Fitting a nanobody to a helical surface of JetD

The surface this nanobody covers is a tyrosine-rich helical stretch and its neighbouring loops, offering aromatic rings, aliphatic side chains and polar groups. It belongs to the target, a Wadjet protein JetD C-terminal domain-containing protein from Corynebacterium.

Target sequence: MPPSHRWLASKVVLYWEDLDSYGLYILDTVRKYLPHTRSVLMDIDTARDHDALAVEEPNPSRFTPARLTSGEADALDYLRSHSAGGCLRIEQERIVFDYAVERLRGV

Starting nanobody: QVQLQESGGGLVQAGGSLRLSCAASGSDFSDAAMGWYRQAPGKQREFVAISVFFIEIFAGSVKGRFTISRDNAKNTVYLQMNSLEPEDTAVYYCNVHDGGRDYWGQGTQVTVSA

A model of the two together, with the target as the first chain:
Amino acid sequence: MPPSHRWLASKVVLYWEDLDSYGLYILDTVRKYLPHTRSVLMDIDTARDHDALAVEEPNPSRFTPARLTSGEADALDYLRSHSAGGCLRIEQERIVFDYAVERLRGV
Amino acid sequence: QVQLQESGGGLVQAGGSLRLSCAASGSDFSDAAMGWYRQAPGKQREFVAISVFFIEIFAGSVKGRFTISRDNAKNTVYLQMNSLEPEDTAVYYCNVHDGGRDYWGQGTQVTVSA
């Protein structure tokens, strides 16, 4: 029996946006329809590593995640708990190039 | 109170086209996923298309034949159905997914005759 071609026939959808509640809300929603969507640099490690770049998110989402990985959900909890009633945002363009390249190579 | 009103269904010959509309009221759905599911008699409701943010997603069976669009100022999503086949016959339901909640219209019948 030939091996499954599911990985080769199924495109891995890569998603990379600002690390904030809205960005994670989009990811959660998209996974309802594209369940194999993988985020780039939207996990707790990235949030902690870039804490000094965090700003207040202007209009945060209050959604309850249903389709985030544990690392992504932990990132959301971290960003919410370090804001005064809202959520923090780490803009993707502020992530150091070498950090992003190393993470993309491991995709 | 959220309400969804579908329109545009009807009878059409195979190869024909129809455009469905779904007007939503009771909230601002600019950031919601808006789209369409369908259900043929005796079958489970199946995904057709969704528009969310800048992303459009289609079921494989309709890809290339159907397109989706929305007018956020009118809280309205549209499904343009081209090259219709008898297998597209179903009740089409508008769906809005917002804040973890699903809202459904009452459905509009599409019938494609051979």

All structures and binding effects here come from computer prediction, not laboratory measurement. Numbering is sequential along each chain and follows no antibody scheme. Each step makes replacements in the current lead, the best binder so far. CDR1, CDR2 and CDR3 are its binding loops.

Problem 1. What does F53L, in CDR2, do to the starting design?

Solution. Computed binding goes down. F53 lies against target Y25 and I26, whereas the leucine variant cannot be placed reliably. Leucine may be a poor substitute for the flat ring. The starting design remains the current lead.

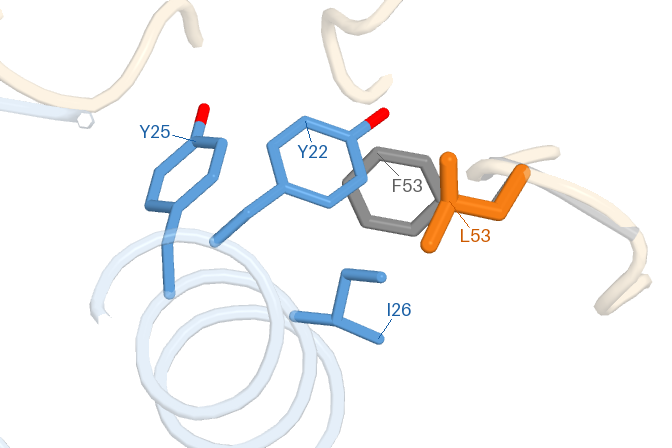
F53L overlaid on the earlier pose, with the old side chain gray, the new one orange and target Y22, Y25 and I26 blue. Each close-up shows one of several predicted models, with close polar atoms joined by dashes; only those that persist from model to model count as bonds in the text.

Problem 2. How does D31Q in CDR1 fare with V52I and F53G in CDR2?

Solution. The design ranks far higher and becomes the current lead. Q31 gives up the aspartate's hydrogen bond to target Y22, but still touches that residue and bonds to the backbone of target N59. V52 only grazes target T29, while I52 rests against Y25, I26 and T29. G53 makes little contact.

The binder shifts. Its Y37 gains a hydrogen bond to target Y33, and its F54 and I55 meet target E17 and Y15, respectively. Binder A33 leaves target Y33, and target K32 loses its contact with H97 and salt bridge with D102. Removing the ring may permit this new seating, but no replacement is tested alone.

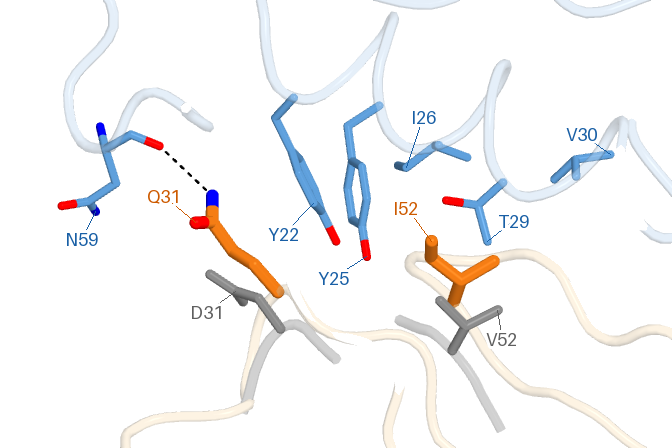
D31Q and V52I beside target Y22, Y25, I26, T29, V30 and N59.

Problem 3. Does E56G, in CDR2, change the prediction?

Solution. The ranking is about the same, and the current lead stays. Neither residue touches the target consistently, which probably explains why the charged side chain is dispensable.

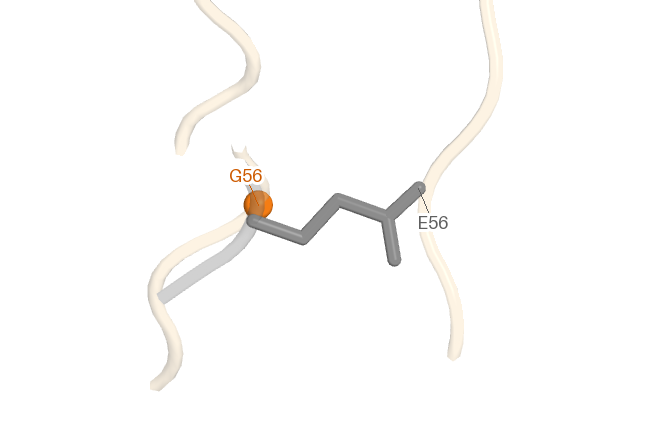
E56G, with no target residue near enough to draw.

Problem 4. What follows from S30Q and Q31N in CDR1, plus I52E in CDR2?

Solution. The predicted effect is negative, and the set is dropped. In a different pose, positions 30 and 31 lose touch with the target. E52 forms a salt bridge with target K32 and a hydrogen bond to target Y33, but these apparently fail to repay the lost isoleucine packing and CDR1 contacts.

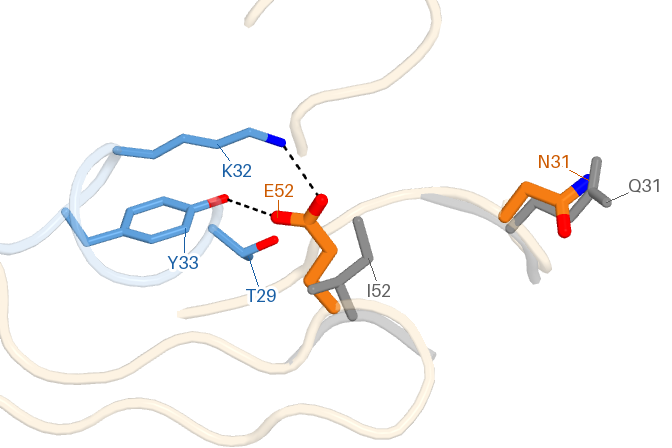
I52E and Q31N with target T29, K32 and Y33, the old binder overlaid on the new pose.

Problem 5. What happens when I50V shortens a CDR2 side chain?

Solution. Computed binding holds roughly level, so I50 stays. The pose shifts, yet valine meets target Y33 as isoleucine does, suggesting that this contact can spare a carbon.

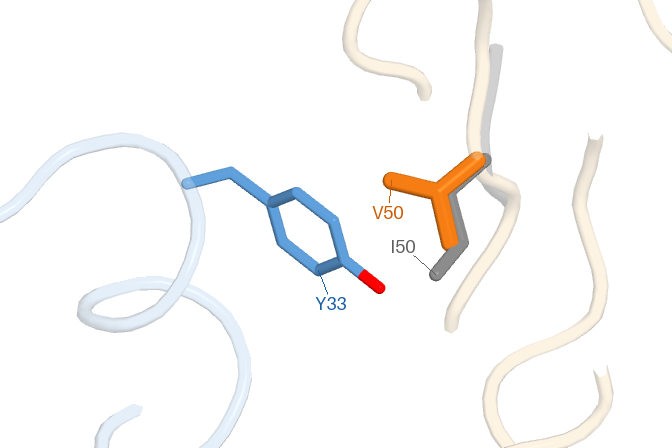
I50V beside target Y33.

Problem 6. How does I52L, an exchange of isomers in CDR2, turn out?

Solution. It is predicted to impair binding severely and is discarded. I52 fits against target Y25, I26 and T29, while the leucine variant has no dependable pose. With size and hydrophobicity so similar, leucine's branching farther from the backbone is a plausible cause.

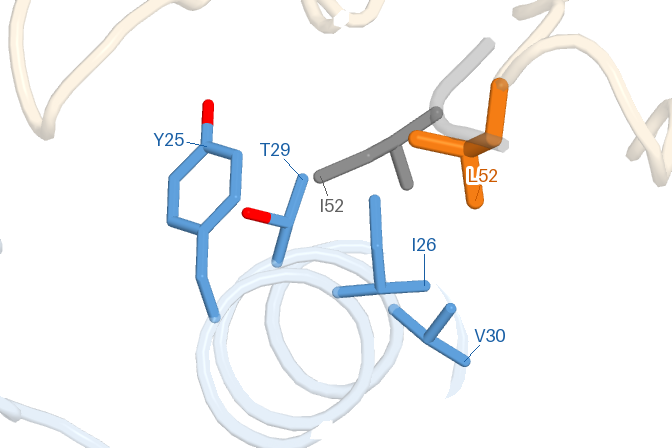
I52L with target Y25, I26, T29 and V30.

Problem 7. What does adding a CDR2 side chain through G53L do?

Solution. The variant ranks far lower, and G53 is retained. Glycine just brushes target Y22 and I26. Leucine makes fuller contact with I26, but the binder moves and its Q31 loses the bond to the target N59 backbone. Bulk here seems to gain local contact at the expense of overall fit.

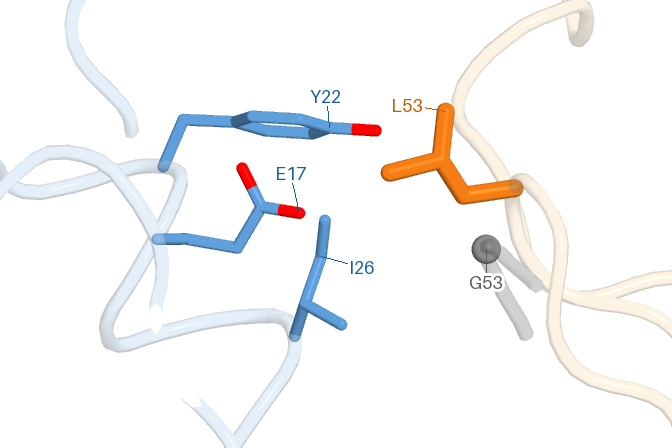
G53L near target E17, Y22 and I26.

Problem 8. How do Q31D, F54D, H97R and D102S, spanning all three loops, fare together?

Solution. They are predicted to destabilize the complex greatly, and none is kept. In the current lead, Q31 meets target Y22 and N59, F54 meets target E17, and H97 meets target Y25, while D102 has no lasting partner. The variant's placement is uncertain. Aspartate at 54 might repel E17, but the blame cannot be apportioned.

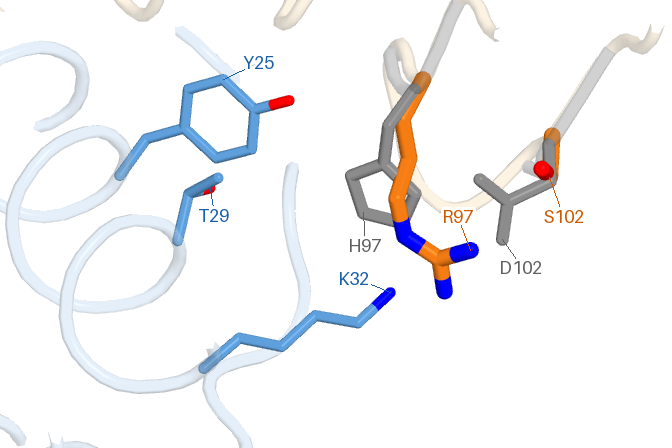
H97R and D102S overlaid on the earlier pose, with target Y25, T29 and K32.

Problem 9. What comes of I50Y, I52V and I57R in CDR2, with G99A in CDR3?

Solution. Computed binding goes down sharply, leaving the current lead in place. The isoleucines cover target Y25, I26, T29, V30, Y33 and L34, and G99 skims target Y25 and F63. No trustworthy pose emerges for the variant. Arginine may bring charge into a hydrophobic patch, or tyrosine may crowd target Y33.

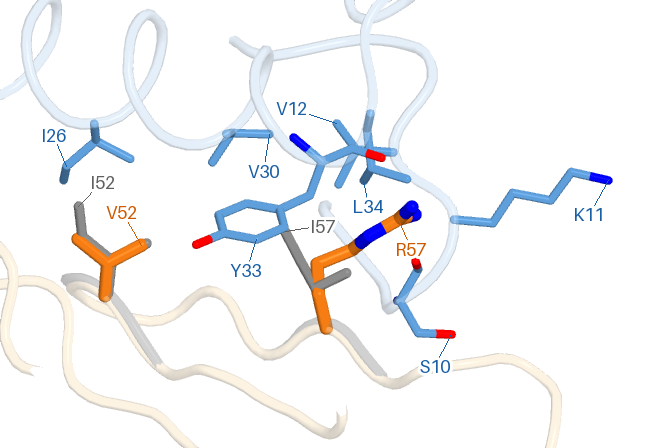
I57R and I52V overlaid on the earlier pose, with target residues including I26, V30, Y33 and L34.

Problem 10. Where does Q31M in CDR1, with I50Y and F54L in CDR2, rank?

Solution. It ranks far lower and is set aside. Methionine cannot make glutamine's side-chain hydrogen bond to target N59, and the other replacements alter the residues facing target Y33 and E17. Without a reliable model of the new complex, the cause stays open.

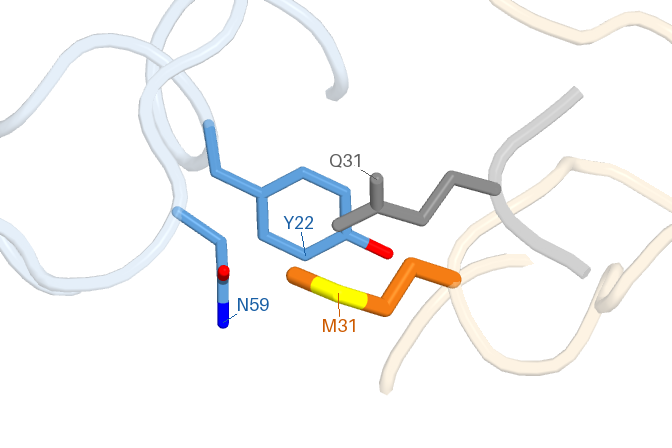
Q31M with target Y22 and N59.

Problem 11. What does the polar CDR2 replacement I52Q do?

Solution. The predicted effect is about neutral, and I52 stays. Glutamine loses target Y25 but keeps I26 and T29, adding a hydrogen bond to T29. As the pose shifts, the binder's G53 backbone bonds to target Y22, F54 and I55 reach target I26, and I55 leaves target Y15. These gains and losses appear to cancel.

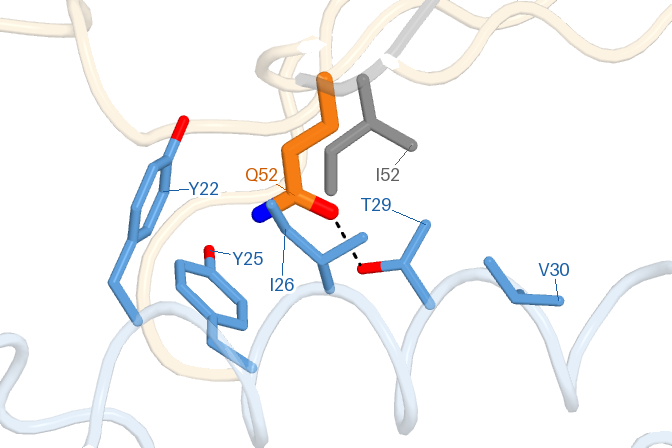
I52Q among target Y22, Y25, I26, T29 and V30.

Problem 12. What results from S30G and A33V in CDR1, with I50Y and I52L in CDR2?

Solution. The predicted effect is strongly negative, so the current lead stands. Binder S30 and A33 touch the target only lightly, whereas I50 and I52 sit against its helix. The variant finds no convincing placement. I52L could suffice to explain this, given step 6, so little is learned about the others.

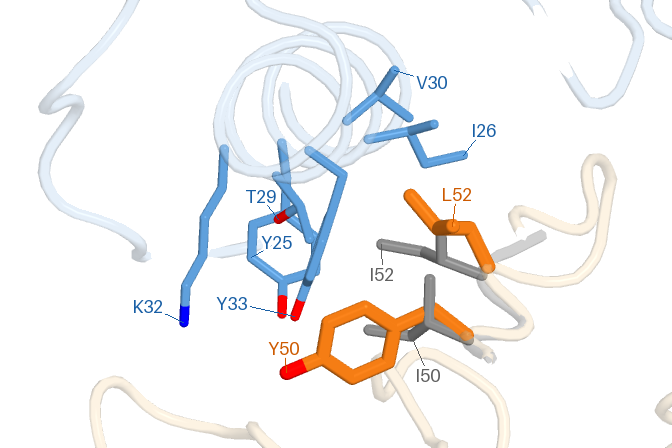
I52L and I50Y overlaid on the earlier pose, with target Y25, I26, T29, V30, K32 and Y33.

Problem 13. How does H97D, in CDR3, affect the design?

Solution. Computed binding goes up, making this the current lead. Position 97 keeps its backbone hydrogen bond to target Y25 but loses the histidine's packing there, and the backbone of binder A33 gains a bond to Y25. The smaller side chain may let that tyrosine settle between the loops.

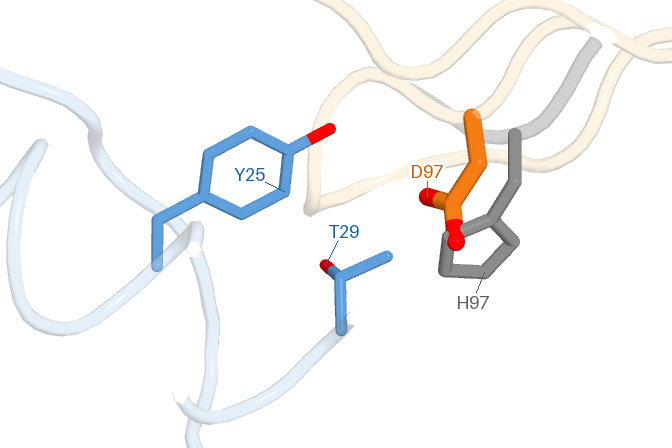
H97D beside target Y25 and T29.

Problem 14. What happens with Q31D and A33G in CDR1, G53L in CDR2 and D97H in CDR3?

Solution. The set is predicted to impair binding greatly and is not adopted. The current lead's bonds from Q31 to target N59, and from A33 and D97 to target Y25, cannot be confirmed in the poorly defined complex. The result agrees with steps 7 and 13, which favor glycine at 53 and aspartate over histidine at 97.

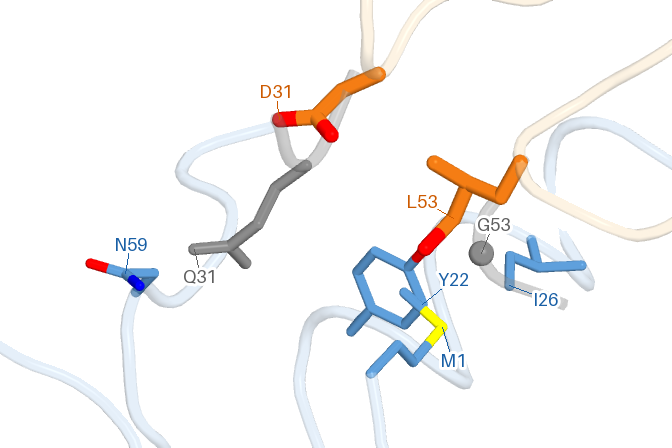
Q31D and G53L with target M1, Y22, I26 and N59.

Problem 15. How does CDR2 respond to I50V, I52W and F54L?

Solution. The design ranks far lower and is dropped. The old residues contact the target's helix and E17, and the new ones cannot be located with confidence. Since I50V alone changes little in step 5, an oversized tryptophan is a reasonable suspect, though it is not isolated.

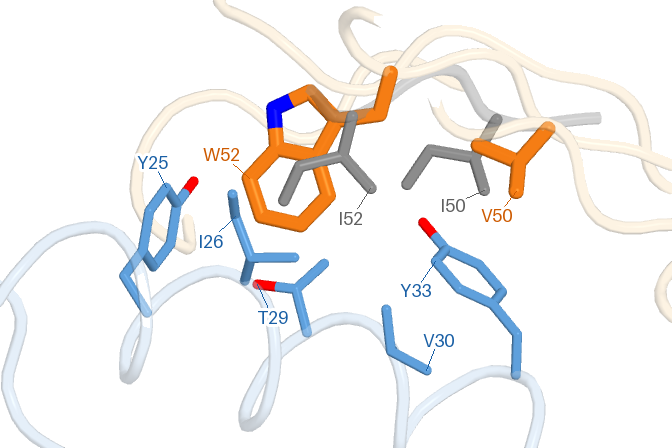
I52W and I50V with target Y25, I26, T29, V30 and Y33.

Problem 16. What do Q31M, I52E and G99F, one in each loop, do together?

Solution. Computed binding falls steeply, and the current lead is unchanged. No credible pose remains. At stake are Q31's bond to target N59, I52's fit against the helix, and a backbone-to-backbone hydrogen bond between G99 and target T64. Losing an amide, burying a charge or stiffening CDR3 could each contribute.

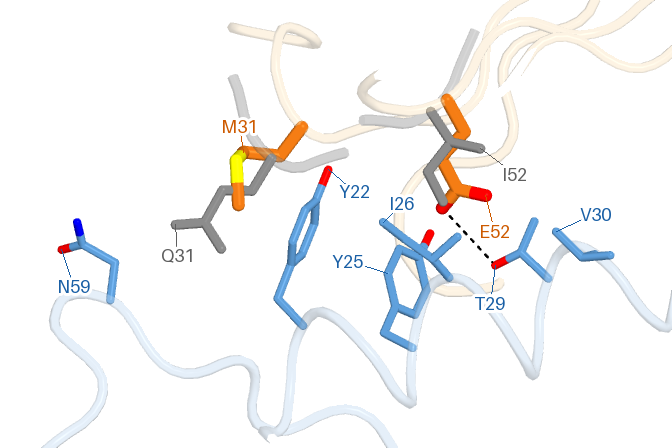
I52E and Q31M with target Y22, Y25, I26, T29, V30 and N59.

Problem 17. How does I52V in CDR2 fare with D97N, D98S and G99S in CDR3?

Solution. The combination is predicted to improve binding and becomes the current lead. V52 keeps target I26 and T29 but gives up Y25. N97 retains the backbone bond to target Y25 and adds one from its side chain, while S98 stays peripheral. S99 trades glycine's bond with target T64 for a hydrogen bond to target S61 and contact with F63. The new CDR3 bonds may explain the gain, but no single replacement can be credited.

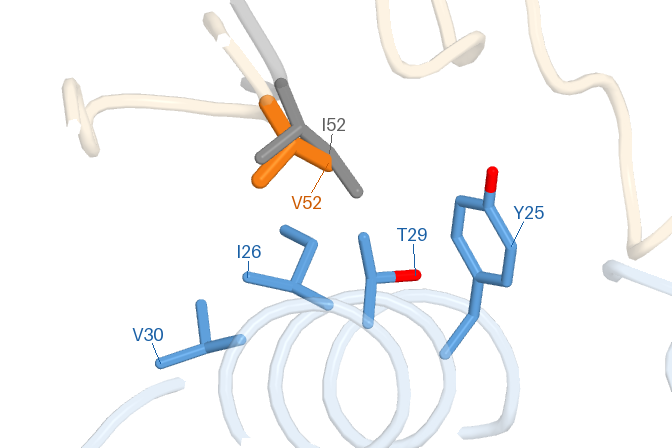
I52V beside target Y25, I26, T29 and V30.

Problem 18. What does F54L, in CDR2, do by itself?

Solution. The ranking hardly moves, and F54 stays. Phenylalanine leans on target E17, whereas leucine has no persistent contact, so that interaction seems to contribute little.

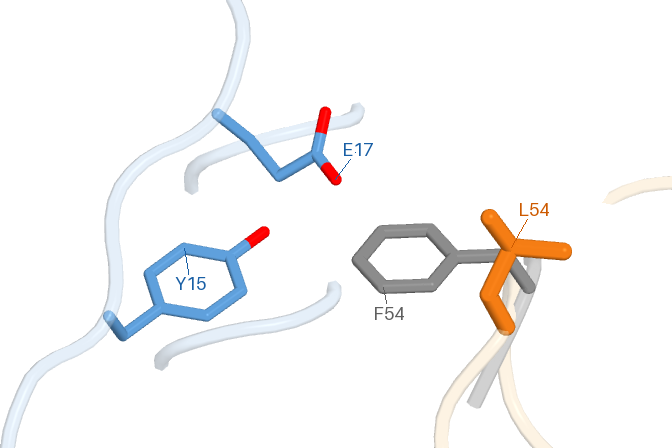
F54L near target Y15 and E17.

The best design overall comes from step 17. It ranks far higher than the start, has a confidently predicted interface, and differs from the start by D31Q, F53G, H97N, D98S and G99S.

Final nanobody: QVQLQESGGGLVQAGGSLRLSCAASGSDFSQAAMGWYRQAPGKQREFVAISVGFIEIFAGSVKGRFTISRDNAKNTVYLQMNSLEPEDTAVYYCNVNSSGRDYWGQGTQVTVSA

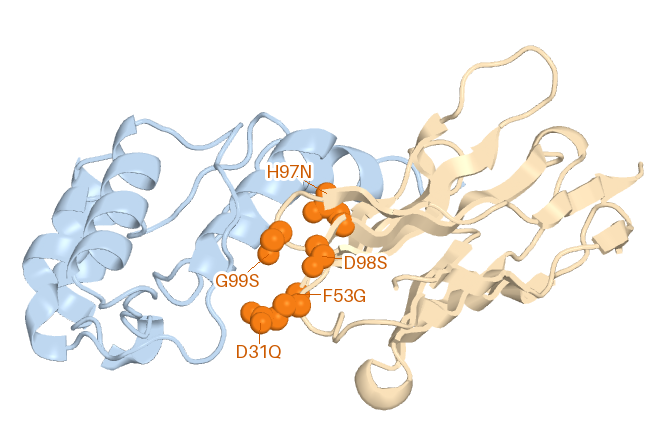
The whole final complex, with the target pale blue, the binder pale orange and side chains that differ from the start as orange spheres.

The predictions favor a compact hydrophobic CDR2 against the target's helix. Binder V52 covers target I26 and T29, I55 covers target Y15 and V30, and I57 covers target V30, Y33 and L34. Binder I50 and the framework's F47 also flank target Y33, and framework Y37 hydrogen-bonds to it. Position 50 accepts isoleucine or valine, position 52 accepts those or glutamine, and position 53 does best with glycine. Leucine at 54 and glycine at 56 make little difference.

Around this core, the predictions favor neutral hydrogen-bonding side chains: glutamine at 31 for the target's N59 backbone, asparagine at 97 for target Y25, and serine at 99 for target S61. They disfavor leucine at 52 or 53, each tested alone. With less certainty, because these appear only in combinations, they also argue against tyrosine at 50, glutamate or tryptophan at 52, aspartate at 54, arginine at 57, and giving up glutamine at 31.